Minibinder variants against a bacterial YHS domain protein

The target is a bacterial YHS domain protein with this sequence: MKKAIMILTFLVLGLTTALKAQEKEIFQTEDGAIKGYDVVAYFKENKAVKGNKDFSYDWNGAKWYFSSKENMKAFKASPDKYAPQYGGYCAFGYAQGHASPTEPDVFSVIDGKLYLNYNQKVQQMWTKDIPGFIIKADKNYKVEKEKKKDN

The starting binder is an 88-residue minibinder: SEYLRRLQELGEELLEEFRQERRRRLAQGVPIEEILSNEGEEQREEYMVRQFHEQLGPPETEEEEDDMMEMILQVLMIFDAEGMALAQ

The predicted pose of the binder on its target:
Amino acid sequence: MKKAIMILTFLVLGLTTALKAQEKEIFQTEDGAIKGYDVVAYFKENKAVKGNKDFSYDWNGAKWYFSSKENMKAFKASPDKYAPQYGGYCAFGYAQGHASPTEPDVFSVIDGKLYLNYNQKVQQMWTKDIPGFIIKADKNYKVEKEKKKDN
Amino acid sequence: SEYLRRLQELGEELLEEFRQERRRRLAQGVPIEEILSNEGEEQREEYMVRQFHEQLGPPETEEEEDDMMEMILQVLMIFDAEGMALAQ
């Protein structure tokens, strides 16, 4: 009897508590969306690059920073192309039903989509069944967005 | 497994213990950012390792060690998600 039972129990407990609080759509800190990291750089350079205050754009309730004017313009033209899945909250956490924070240097770009994780140990769990966890996270994220749209 | 079942029960108890401590510290005026600091996370991780070892014994297999680490990470993630939501 495997991890599904443990995950489901914590999903219910964590989801009830965390999601009743008014969480922001985009994971952000006082440094901005995704701790101030340039989300376009994940696609173009395949690494975490901190943004610059001189290149910013307000989108979806957060201030986004970029390491170049070119990257800022790319995001402005197509924000959904570069924004991380699940608002930049942990993809593995969202598969478990909770919106956990992430570290900017713990990421995956898969089929043109950006996924972030809580830390490297969680990413190791994420990589064990990425397609399965994406299915669960997509389902949980869709349910959560529908709740907030009706709220 | 019996180890996984006991691990889940203790993990749930530890999470509730952390929630109670957070409530006390918030009432004492400790900022939520301090509670969610890297230092706080390390303290909760170390505490959980000790409690699992003390109450369940050290993990005897790689599977048990992986399950213990996953439980720890789940508790840390849920705790941080709750704290971040409170800070928003």

All structures and outcomes here are computed predictions, and none has been confirmed by experiment.

Round 1 makes the change Ser1Leu in the loop at the binder's N-terminus, and computed binding stays about the same. Ser1 has no consistent contact with the target, and leucine only grazes the target's Lys2. A hydrophobic side chain usually helps when it can be buried, and this one appears to find little cover. The starting binder remains the parent sequence.

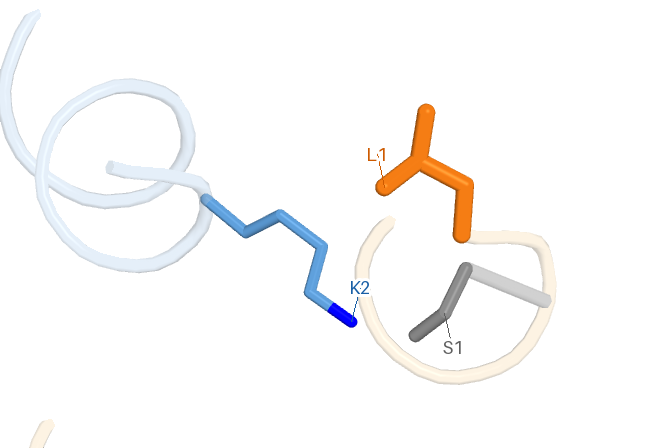
Ser1Leu near the target's Lys2, with the old side chain in gray, the new one in orange and the target in blue. Only one of the repeated predictions is pictured each time, with dashes for its possible hydrogen bonds; the description keeps to bonds found in a majority of the models.

Round 2 tries Glu41Met in the binder's helix 3, leaving the modelled interaction essentially unchanged. Glutamate hydrogen-bonds to the target's Tyr118, whereas methionine just brushes that residue. Elsewhere, the binder's Gln88 trades its packing against the target's Glu23 for a hydrogen bond to that residue's backbone. The change is not kept.

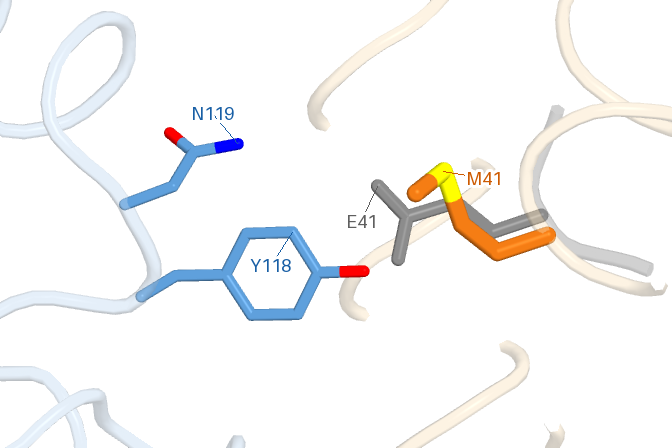
Glu41Met beside the target's Tyr118 and Asn119.

In round 3, Asp80Pro in helix 4 is predicted to bind much more weakly. Aspartate lies against the target's loop residues Pro101 and Tyr118 and hydrogen-bonds to the tyrosine. Proline keeps the packing but loses the bond, and the binder's Gln74 also loses its hydrogen bond to the target's His98. Proline has no backbone NH to continue a helix's hydrogen bonding, so a likely cause is distortion of the helix that supplies most of the interface. The parent sequence keeps Asp80.

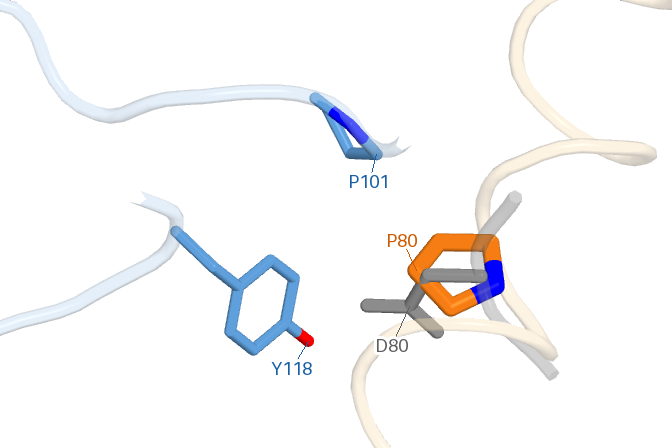
Asp80Pro with the target's Pro101 and Tyr118.

Round 4 introduces Glu70Thr, also in helix 4, and computed binding goes up. Glutamate rests against the target's Lys3 and Met125, while threonine, with the binder in a shifted position, meets the target's Leu8 and Phe92. A short, uncharged side chain bearing a methyl group plausibly suits these hydrophobic neighbors. The gain comes despite losses elsewhere, including a backbone hydrogen bond between the binder's Met77 and the target's Ser100. Glu70Thr enters the parent sequence.

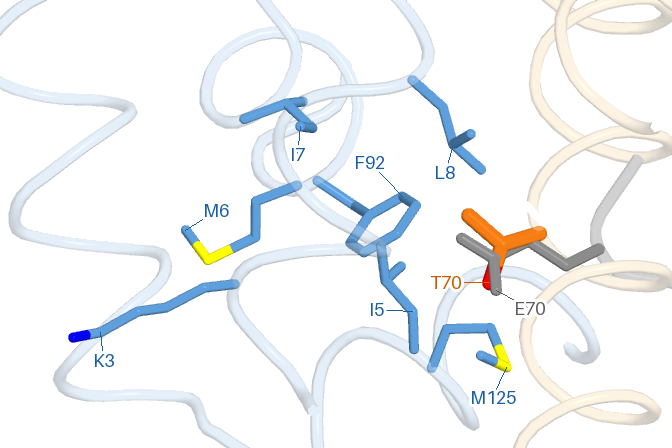
Glu70Thr among target residues including Lys3, Leu8, Phe92 and Met125.

With Asp66Glu in helix 4, the change in round 5, the modelled interaction gets weaker. Both acids form a salt bridge with the target's Lys128, but the binder moves and picks up some packing elsewhere, so the contacts do not explain the loss. One possibility is that glutamate's extra methylene preserves the bridge only with the helix less well seated. Asp66 stays.

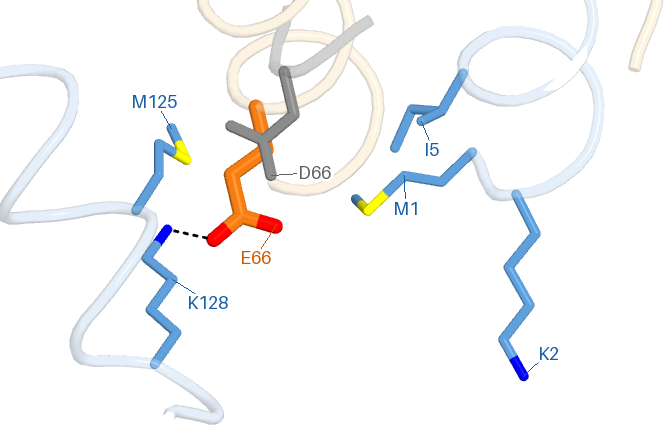
Asp66Glu with target residues including Met125 and Lys128.

Round 6 tests Leu73Tyr in helix 4, which is computed to be strongly unfavorable. Leucine sits against Lys121 and Val122 on a target helix. Tyrosine touches both and also reaches the target's Tyr118 and Met125, and the binder shifts. The ring may be too bulky for a space that fits leucine, so that touching more residues comes at the cost of a poorer overall fit. Leu73 is retained.

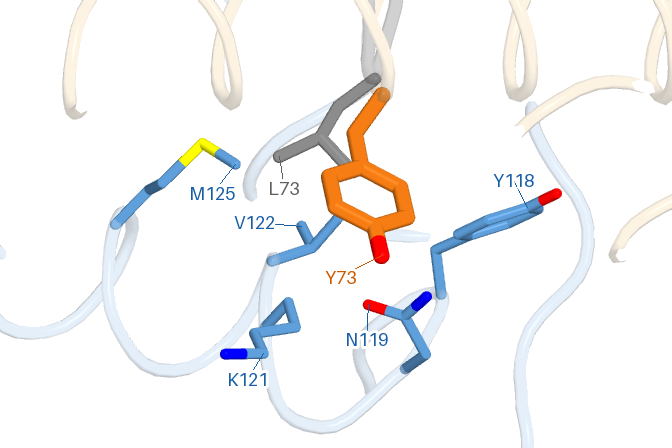
Leu73Tyr with the target's Tyr118, Lys121, Val122 and Met125.

Round 7 makes Asp80His in helix 4, and the variant is predicted to bind more tightly. Like aspartate, histidine contacts the target's Pro101 and Tyr118 and hydrogen-bonds to the latter. The binder settles differently, and its Asp66 now packs against the target's Lys128. The unchanged partners at position 80 do not account for the gain, though it may help to remove a negative charge from beside two largely nonpolar rings while keeping the helix intact. His80 joins Thr70 in the parent sequence.

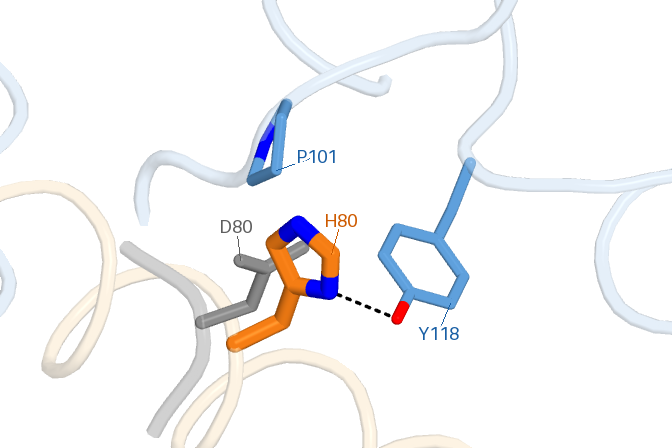
Asp80His next to the target's Pro101 and Tyr118.

Gln74Asn shortens a helix 4 side chain in round 8, and the modelled interaction gets stronger. In the parent sequence, glutamine only leans on the target's Gln96. Asparagine keeps that contact and forms hydrogen bonds with both Gln96 and the target's His98. Since the amide group is the same, the shorter reach probably places its donor and acceptor better for these partners. Asn74 is carried forward with Thr70 and His80.

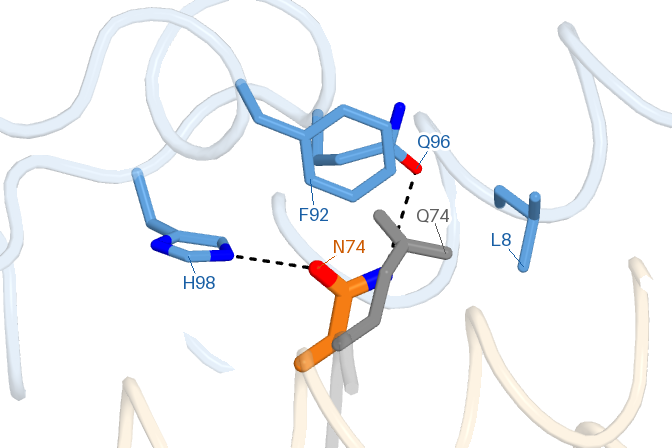
Gln74Asn with the target's Leu8, Phe92, Gln96 and His98.

Round 9 moves to helix 1 with Leu15Thr, which is computed to be neutral. The binder's leucine makes only glancing contact with the target's own Leu15, and threonine is similarly marginal against the target's Phe10. A new hydrogen bond from the binder's Gln8 to the backbone of the target's Met6 brings no evident net benefit. The parent sequence stays as it is.

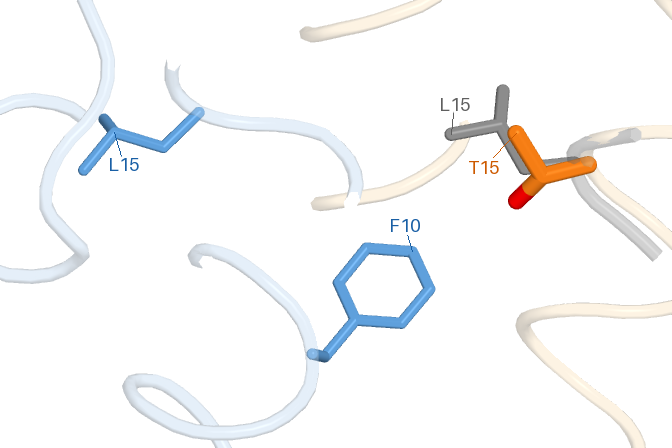
The binder's Leu15Thr near the target's Phe10 and Leu15.

In round 10 the change is Met77Tyr in helix 4, and computed binding goes down sharply. Methionine nestles among the target's Cys90, Phe92, Gly93, His98, Ser100, Tyr118 and Val122. Tyrosine contacts only the target's His98 and Ala99, and the binder is repositioned, losing the salt bridge from its Glu45 to the target's Lys121 while forming other polar contacts. The pocket seems to accept a slim, flexible, hydrophobic chain but to lack room for a rigid phenol ring. Met77 stays.

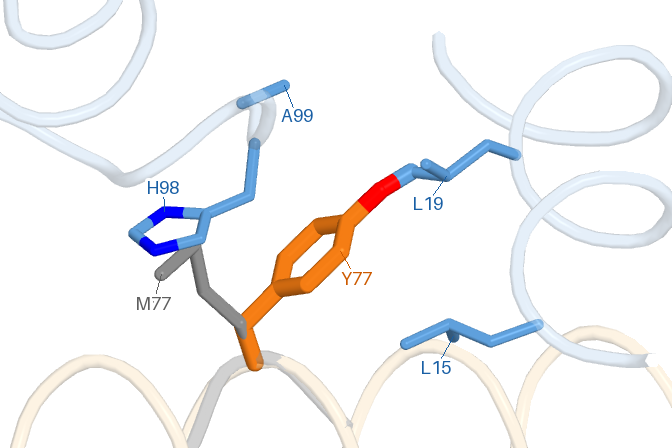
Met77Tyr, with the old binder overlaid on the new pose, near the target's Leu15, Leu19, His98 and Ala99.

Round 11 places Asp67Leu in helix 4, and the variant is predicted to bind about as tightly as the parent sequence. Aspartate has no stable partner on the target, and leucine only skims the target's Ala4 and Ile5. Even on the main binding helix, this position appears too peripheral for charge or hydrophobicity to matter much. The change is dropped.

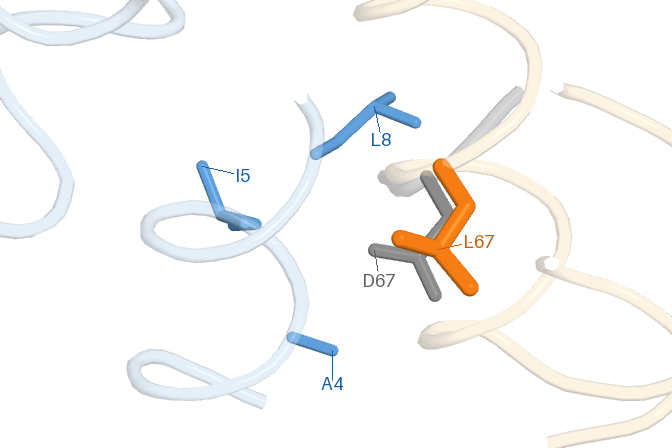
Asp67Leu near the target's Ala4, Ile5 and Leu8.

Glu12Ala in helix 1 follows in round 12, and computed binding holds level. The binder's Glu12 touches the target's Phe10 in the starting complex, but that contact has been absent since round 4, and alanine makes no lasting contact either. Trimming the side chain therefore seems to take nothing from the interface. The parent sequence keeps Glu12.

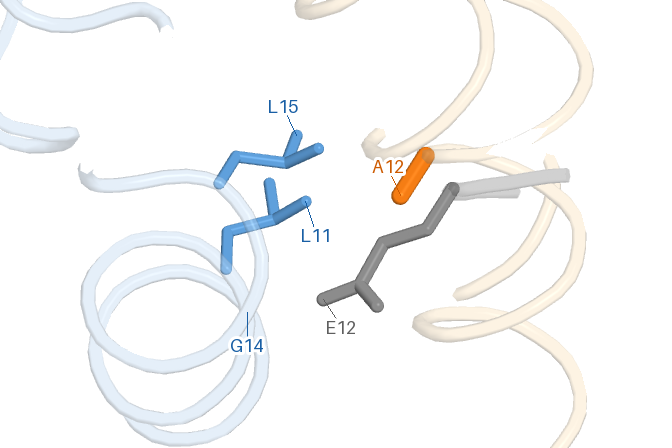
Glu12Ala with the target's Leu11, Gly14 and Leu15.

Round 13 tries Asn74Arg in helix 4, giving a variant predicted to bind more weakly. Arginine lies against the target's His98, but asparagine's hydrogen bonds to that residue and to the target's Gln96 are gone, and the binder shifts. Together with the glutamine result, this suggests that the site calls for a short polar group and that longer side chains overshoot it. Asn74 is retained.

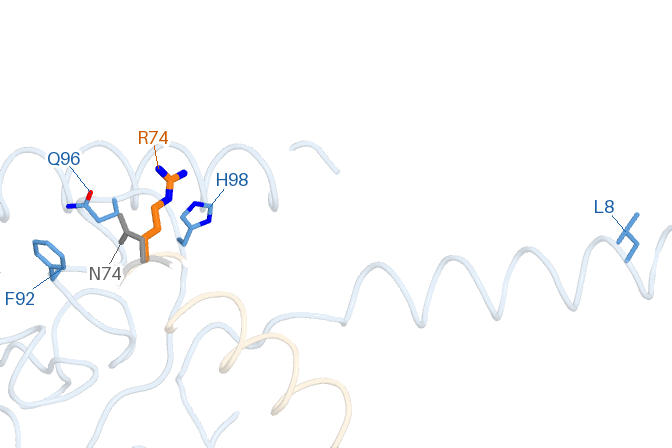
Asn74Arg beside the target's Leu8, Phe92, Gln96 and His98.

In round 14, His80Ala in helix 4 leaves the modelled interaction about as strong as before. Alanine still touches the target's Tyr118 but gives up the hydrogen bond to it and the contact with the target's Pro101. Those interactions appear dispensable, which supports reading round 7 as a benefit of removing aspartate. Proline also removes the charge, but presumably at a heavy cost to the helix that alanine avoids. His80 remains in the parent sequence.

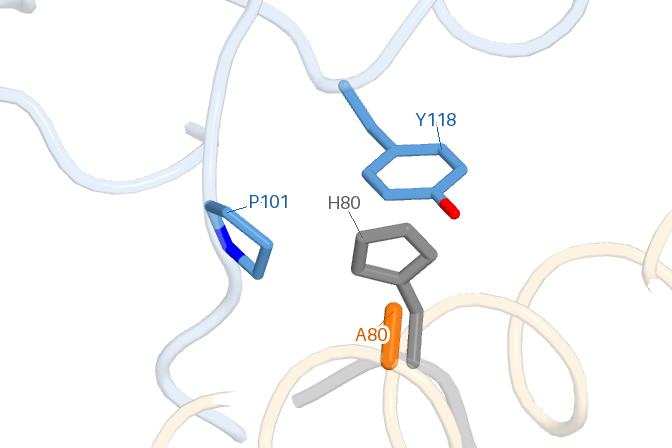
His80Ala with the target's Pro101 and Tyr118.

Round 15 makes Leu4Ala in helix 1, with no appreciable change in computed binding. Although the binder's Leu4 meets the target's Met6 in the starting complex, it has no regular contact in the current parent sequence. Alanine comes only faintly into contact with the target's Leu8, so little is lost or gained. The change is not adopted.

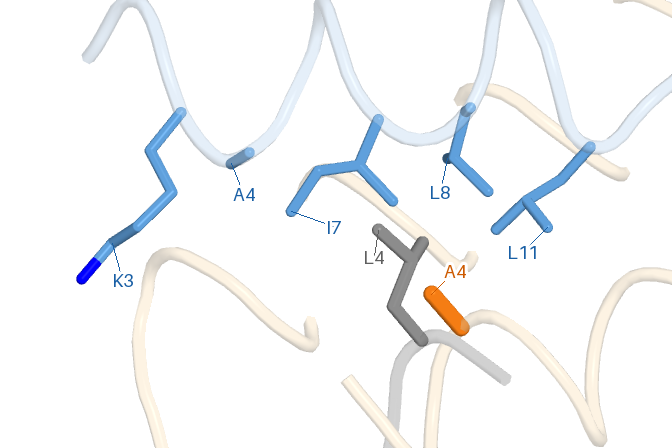
Leu4Ala near the target's Lys3, Ala4, Ile7, Leu8 and Leu11.

Round 16 applies Glu41Met in helix 3 to the current parent sequence, and it is computed to be neutral, as in round 2. Here glutamate both packs against and hydrogen-bonds to the target's Tyr118, while methionine hardly reaches it. The bond seems to add little in either background, perhaps because water can satisfy the same groups. Glu41 stays.

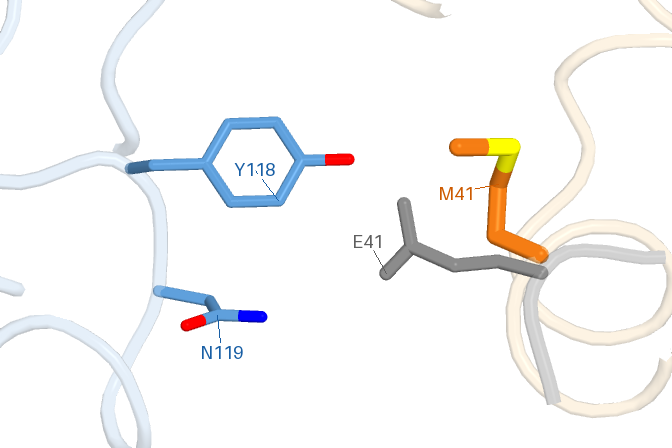
Glu41Met with the target's Tyr118 and Asn119.

With Leu4Tyr in helix 1, round 17 gives a variant predicted to bind neither more tightly nor more weakly. The binder's placement changes, but tyrosine, like leucine, finds no persistent contact with the target. Both a smaller and a larger side chain are tolerated, as expected for a position outside the working interface. The parent sequence is unchanged.

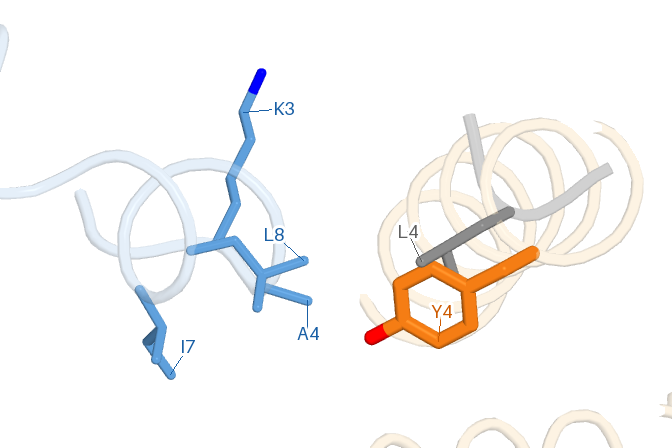
Leu4Tyr near the target's Lys3, Ala4, Ile7 and Leu8.

Round 18 tests Thr70Tyr in helix 4, and the modelled interaction gets weaker. Tyrosine keeps threonine's contact with the target's Phe92 and adds packing and a hydrogen bond with the target's Gln96. However, the binder's Asn74 loses its own bond to Gln96, and the binder's Asp66 no longer packs against the target's Met125 and Lys128. The large ring appears to make its contacts at its neighbors' expense. Thr70 is kept.

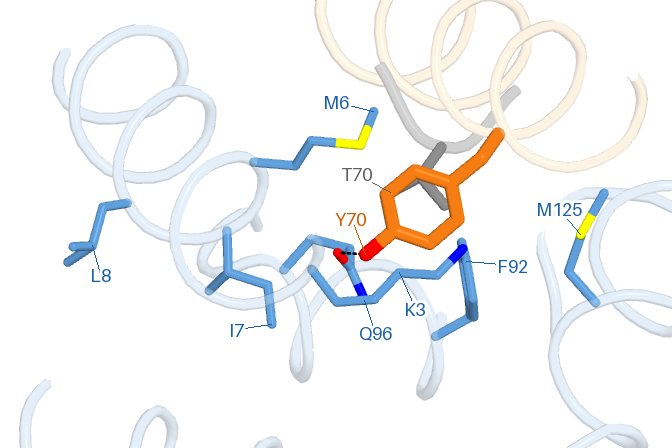
Thr70Tyr among target residues including Phe92, Gln96 and Met125.

The best design overall is the parent sequence from round 8, which carries Glu70Thr, Gln74Asn and Asp80His. It is predicted to bind much more tightly than the starting binder, and its interface is modelled with confidence.

Its sequence is: SEYLRRLQELGEELLEEFRQERRRRLAQGVPIEEILSNEGEEQREEYMVRQFHEQLGPPETEEEEDDMMTMILNVLMIFHAEGMALAQ

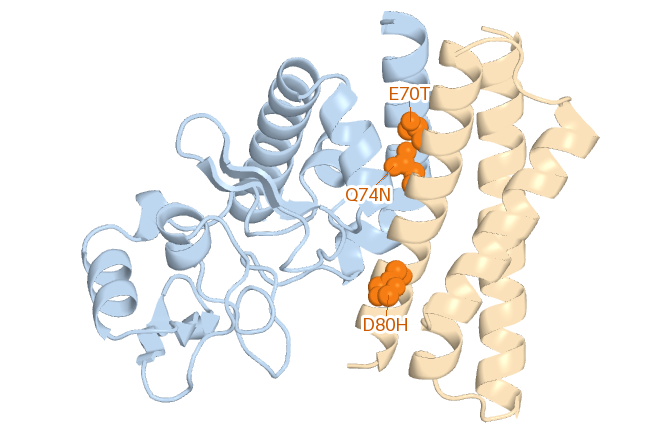
The whole final complex, with the target in pale blue, the binder in pale orange and the side chains of Glu70Thr, Gln74Asn and Asp80His as orange spheres.

The predictions favor a binder that lays helix 4 against the target with closely fitted side chains. At its center, the binder's Met77 supplies a flexible hydrophobic chain to the target pocket around Phe92, His98, Tyr118 and Val122, and the binder's Leu73 supplies a medium-sized aliphatic one against the target's Lys121 and Val122. Around them, the favored residues are a small, uncharged threonine at binder position 70 for the target's Phe92, a short amide at 74 for the target's Gln96 and His98, and the shorter acid, aspartate, at 66 for the target's Lys128. At binder position 80, beside the target's Tyr118, histidine is preferred to aspartate, and alanine does about as well as histidine.

The binder's Glu45, Met69, Ile78 and Met84 also contact the target, but their preferences are untested. The changes tried at binder positions 1, 4, 12, 15, 41 and 67 make little difference to computed binding. The predictions argue most strongly against proline at 80 and tyrosine at 73 or 77, and also against glutamate at 66, tyrosine at 70 and arginine at 74. On this face of the helix, they favor matching a side chain's length and shape to its site over adding bulk to reach more of the target.